Engineer: The target is the iron-only hydrogenase system regulator from Anaerotruncus colihominis.

Target sequence: MDTRIALIGIIVEEPSAADRINAVLHEYAPYIVGRMGIPYRQKEVCIISVVIDAPGDLISALSGKLGMLGGVSIKTVYSKVPAGKDPGACAG

Starting minibinder: SSEKLVEGHFKMMAIMAKILENGGPTEETMEEFRELFEEVAEEDEELGERFREFARRFLRLFS

In silico complex, binder last:
Amino acid sequence: MDTRIALIGIIVEEPSAADRINAVLHEYAPYIVGRMGIPYRQKEVCIISVVIDAPGDLISALSGKLGMLGGVSIKTVYSKVPAGKDPGACAG
Amino acid sequence: SSEKLVEGHFKMMAIMAKILENGGPTEETMEEFRELFEEVAEEDEELGERFREFARRFLRLFS
């Protein structure tokens, strides 16, 4: 029930990794809100952005699977986590 | 050019990251999107439409 929004930036440094990336993303298709890929032909890389809305553990699993692929670099940005229960509490 | 489109893609991700960290869009980030979409559309009209649609889906998550 509780989900988070995340942006996953994927740099495909080896063209041969594209099929493996797509297979991993397909596993998470129900949670993927949108994705966009831009080829960078001069450097023979591809840049993929994925927006996902899913439970945090599931987002972490996807990021981990992508990060384990050879020839791929990723970075994941999560939505702001709801504040814990103690902002300013100690001041009172 | 391919470099300009790639740069645009990174700018889009940076704007989206700001929105995620803020917990929603602001007037500033919405203006940044508008300027970005115009820049990309000048380079590639079809890709500009794809940038807009991607951003729209993302923004709906905050409505």

Analyst: All structures and binding effects here are computed predictions, not measurements.

Engineer: Binder F10, in helix 1, rests against target I47. Does F10→L reduce affinity?

Analyst: No, it raises predicted affinity, and this mutant becomes the incumbent. Leucine only grazes I47. Target M36 gains contact with binder H9 and loses it with binder L47, while binder S2 loses its hydrogen bond to target Q42. A smaller side chain may let the helix settle differently, but the contacts offer no clear explanation.

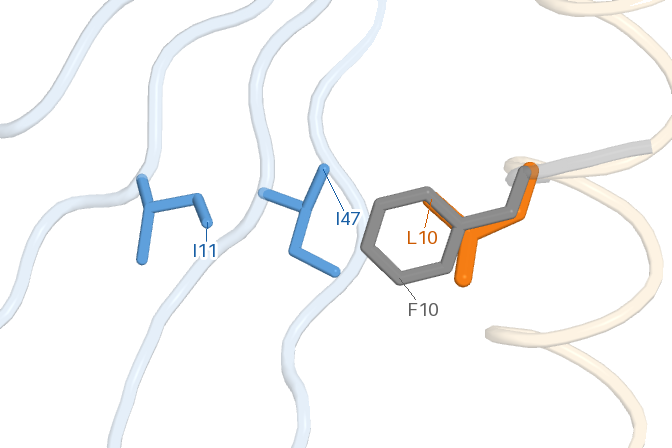
F10→L beside target I11 and I47, with the old side chain gray, the new one orange and target residues blue. Throughout, dashed lines are the polar contacts of just the one model drawn; the description keeps to bonds found in a majority of the models.

Engineer: Binder N22, in helix 1, just brushes target K80. How does N22→P compare with the incumbent in affinity?

Analyst: It is predicted to fall far short. Proline lies against K80, but among other shifts, binder L20 loses target L7. Proline lacks a backbone amide hydrogen and restricts the chain, so it may distort this end of the helix.

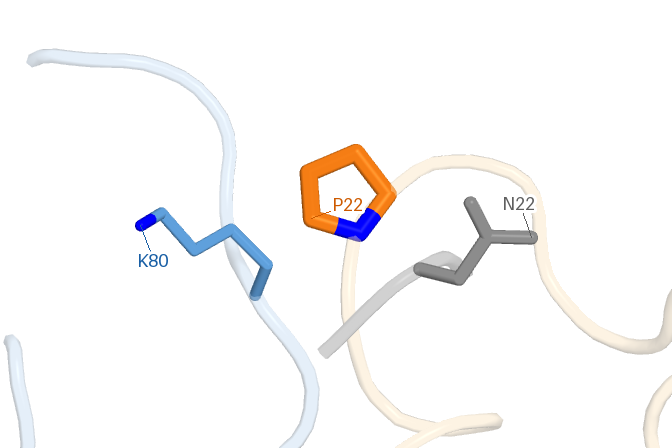
N22→P beside target K80.

Engineer: Binder F51, in helix 3, contacts target M36. Is the F51→L mutant a stronger binder than the incumbent?

Analyst: No, it is modelled as much weaker. Leucine still reaches M36, and binder H9 and R50 gain contacts nearby, but H9 loses target I48 and binder M13 loses target L7. The ring's bulk may help hold both helices in position.

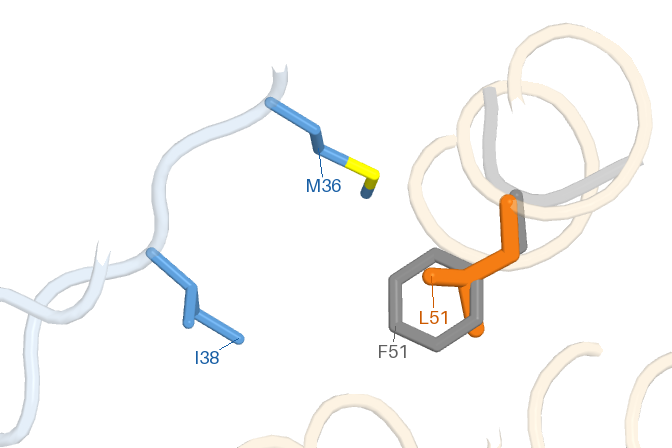
F51→L with target M36 and I38.

Engineer: Binder R57, in helix 3, hydrogen-bonds to the backbone of target V33. Should I prioritize R57→E?

Analyst: No, deprioritize it; predicted binding falls. Glutamate hardly reaches V33. Arginine can donate a hydrogen bond to a backbone carbonyl and glutamate cannot, which probably contributes to the loss.

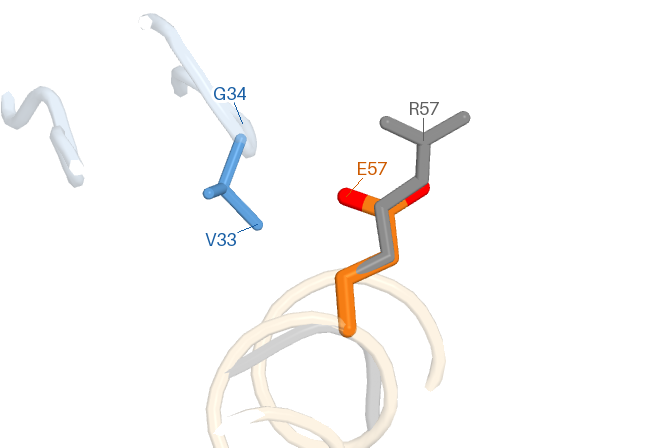
R57→E near target V33 and G34.

Engineer: Binder S2, at the start of helix 1, only skims target P39, Y40 and R41. Say we introduce S2→N. Gain, loss, or no real change?

Analyst: A predicted gain, so the incumbent now carries both F10→L and S2→N. Asparagine hydrogen-bonds to the backbone of P39 and R41 and rests against R41. Its longer amide side chain seems to span a gap that serine cannot, anchoring the helix tip.

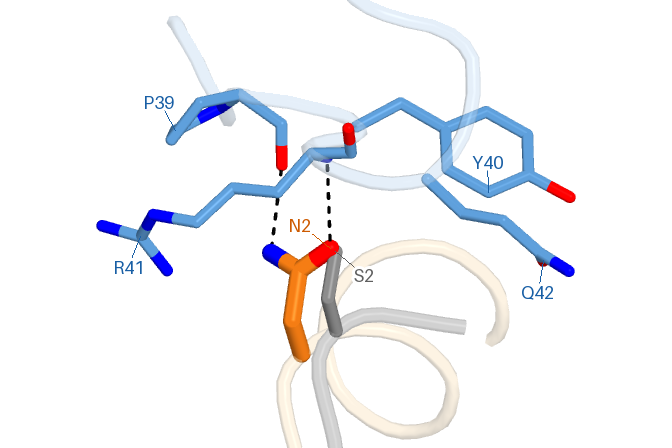
S2→N with target P39, Y40, R41 and Q42.

Engineer: Binder E45, in helix 3, has no lasting contact with the target. Does E45→P reduce affinity?

Analyst: No, computed affinity stays about the same, and the incumbent stands. Proline makes no lasting contact either. The position lies near the beginning of the helix, where proline is probably easier to accommodate.

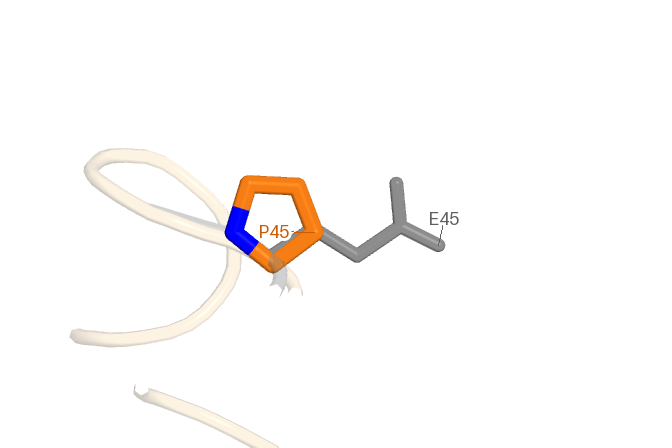
E45→P, with no target residue close enough to draw.

Engineer: Binder V6, in helix 1, sits against target Y40. How does the V6→N mutant measure up to the incumbent?

Analyst: Its predicted affinity is far lower. Asparagine makes only glancing contact with target I38 and Y40. Some neighbours pick up contacts, but binder N2 loses its hold on target R41, hydrogen bond included. A polar amide is likely a poor substitute for valine's hydrophobic surface against the tyrosine.

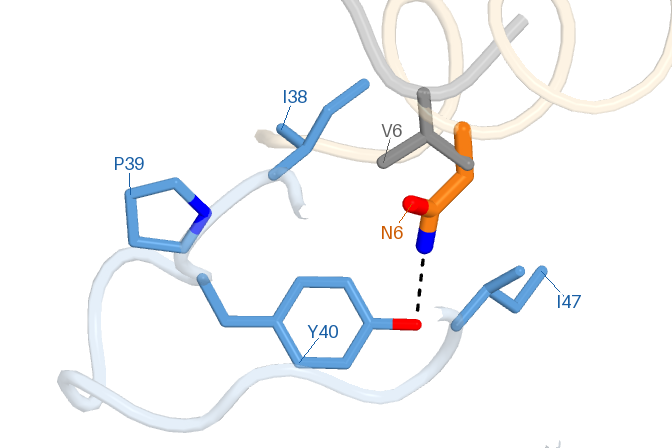
V6→N among target I38, P39, Y40 and I47.

Engineer: Binder L47, in helix 3, leans on target I38. Does L47→I make a stronger binder?

Analyst: No, the prediction is equivalent, so leucine stays. Isoleucine draws back from I38 while binder F51 comes into contact with it, which may compensate.

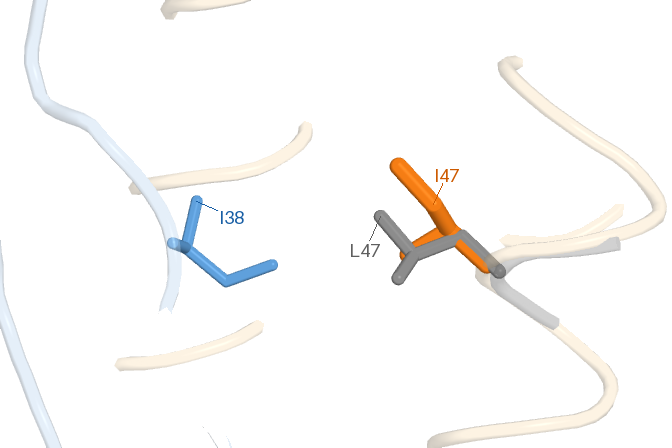
L47→I beside target I38.

Engineer: Binder H9, in helix 1, nestles among target M36, I38, I47, I48 and S49, and hydrogen-bonds to S49. Should H9→F be a priority?

Analyst: There is no particular reason; expected binding is essentially unchanged, and histidine stays. Phenylalanine gives up the hydrogen bond and target I48, keeps the other partners and adds target G37. This suggests that filling the site with a ring matters more than that bond.

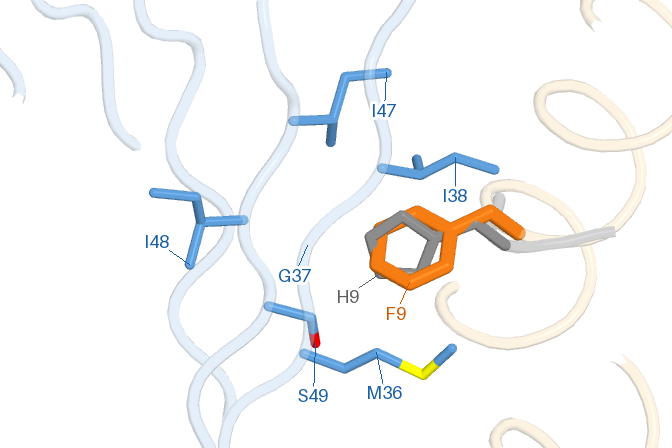
H9→F among target M36, G37, I38, I47, I48 and S49.

Engineer: Binder L61, in helix 3, meets target I5 and V33. Suppose we make L61→F. Gain, loss, or no real change?

Analyst: A large predicted loss. Phenylalanine keeps both partners and reaches target D53, but binder F62 loses target I5 and binder M16 loses target V51. The ring may crowd its neighbours, and a charged aspartate is unlikely to reward the extra hydrophobic surface.

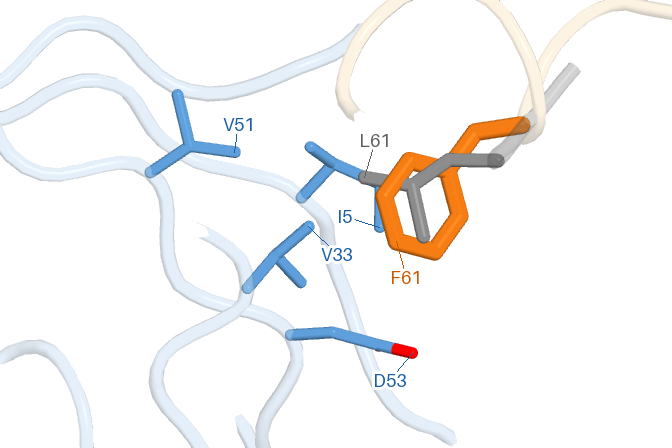
L61→F with target I5, V33, V51 and D53.

Engineer: Binder R50, in helix 3, makes faint contact with target M36. Does R50→M lower affinity?

Analyst: No, modelled affinity holds about level, and the replacement is not carried forward. Methionine's contact with M36 is just as faint, so the positive charge appears to contribute little here.

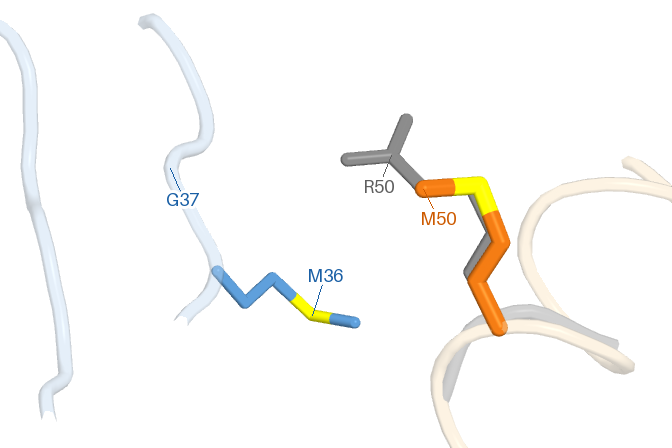
R50→M near target M36 and G37.

Engineer: Binder M13, in helix 1, lies against target L7 and S49. How does M13→N compare with the incumbent?

Analyst: It falls short in predicted affinity. Asparagine still contacts L7 and forms a hydrogen bond to S49, but binder H9 loses packing against target I48 and S49, and binder M16 loses target V51. The new bond probably does not repay the lost packing and the cost of burying a polar group.

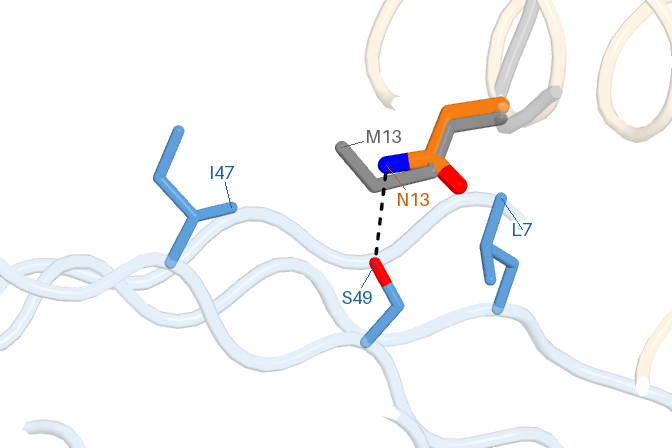
M13→N with target L7, I47 and S49.

Engineer: Back to binder L47 and its contact with target I38. Is the L47→M mutant stronger than the incumbent?

Analyst: No, it is computed to be equivalent, and leucine remains. Methionine keeps the I38 contact, and binder F51 joins in. With leucine, isoleucine and methionine performing alike, the position seems tolerant of different hydrophobic shapes.

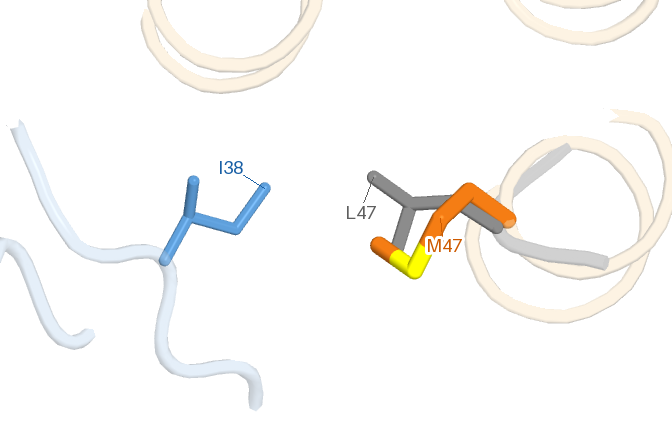
L47→M beside target I38.

Engineer: Binder G48, in helix 3, makes no persistent contact with the target. Should I put G48→A high on my list?

Analyst: Not especially; predicted binding is about the same, so glycine stays. Alanine does not engage the target either. It generally suits helices better than glycine, but no benefit shows here.

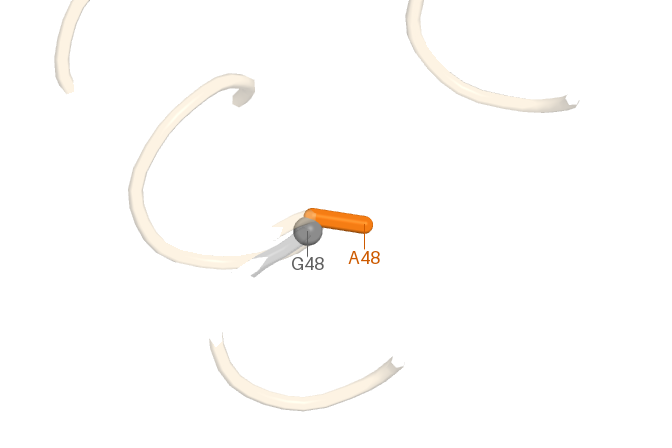
G48→A, with no target residue near enough to show.

Engineer: In the incumbent, which now has N2, binder R57 rests against target V33. Say we introduce R57→E in this background. Gain, loss, or no real change?

Analyst: A predicted loss, and this time a large one. Glutamate only grazes target V33 and G34, and distant binder N2 loses its hydrogen bonds to target P39 and R41. Arginine may help seat the whole binder, whether through hydrogen bonding or packing at V33.

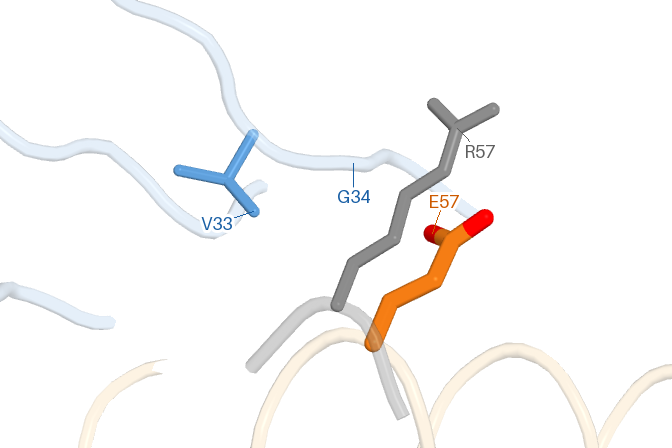
R57→E alongside target V33 and G34.

Engineer: Binder L20, in helix 1, fits against target I5, L7, V77 and S79, and its backbone hydrogen-bonds to that of target K80. Does L20→Q reduce affinity?

Analyst: Yes, predicted affinity drops sharply. The mutant cannot be placed reliably on the target, so its contacts are unknown. The likely cause is a polar amide landing on a largely hydrophobic patch.

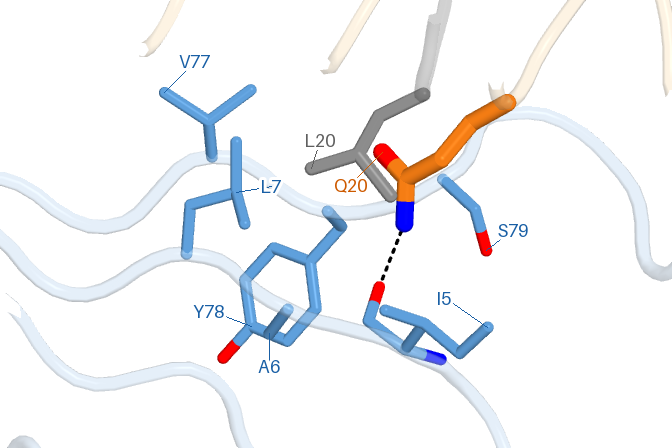
L20→Q with target I5, A6, L7, V77, Y78 and S79.

Engineer: Which design comes out best overall?

Analyst: The one carrying F10→L and S2→N. It is predicted to bind far better than the starting design, and its interface is modelled with confidence.

Final sequence: SNEKLVEGHLKMMAIMAKILENGGPTEETMEEFRELFEEVAEEDEELGERFREFARRFLRLFS

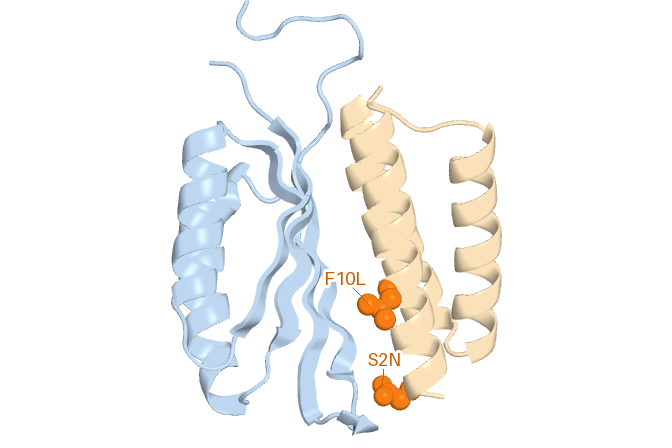
The final complex, with the target pale blue, the binder pale orange and the side chains from F10→L and S2→N as orange spheres.

Engineer: What does this target want from a binder?

Analyst: The predictions favor a mostly hydrophobic face, formed by helices 1 and 3, laid across the target's strands. On helix 1, binder V6 covers target Y40, binder M13 and M16 meet target L7, and binder L20 fills the patch around target I5, L7 and V77. Binder position 9 takes a ring, either histidine or phenylalanine, while position 10 does better with leucine than phenylalanine.

On helix 3, they favor phenylalanine at binder position 51, against target M36, and leucine at 61, against target I5 and V33. Binder F54, F58 and F62 extend that face, though no mutant tests them. The favored polar residues sit toward the edges: binder N2 bonding to the backbone of target P39 and R41, and binder R57 beside target V33.

The predictions argue against polar amides at binder positions 6, 13 and 20, glutamate at 57, proline at 22, shrinking 51 to leucine and enlarging 61 to phenylalanine. Binder positions 45, 47, 48 and 50 tolerate the replacements tried, with no expected gain in binding.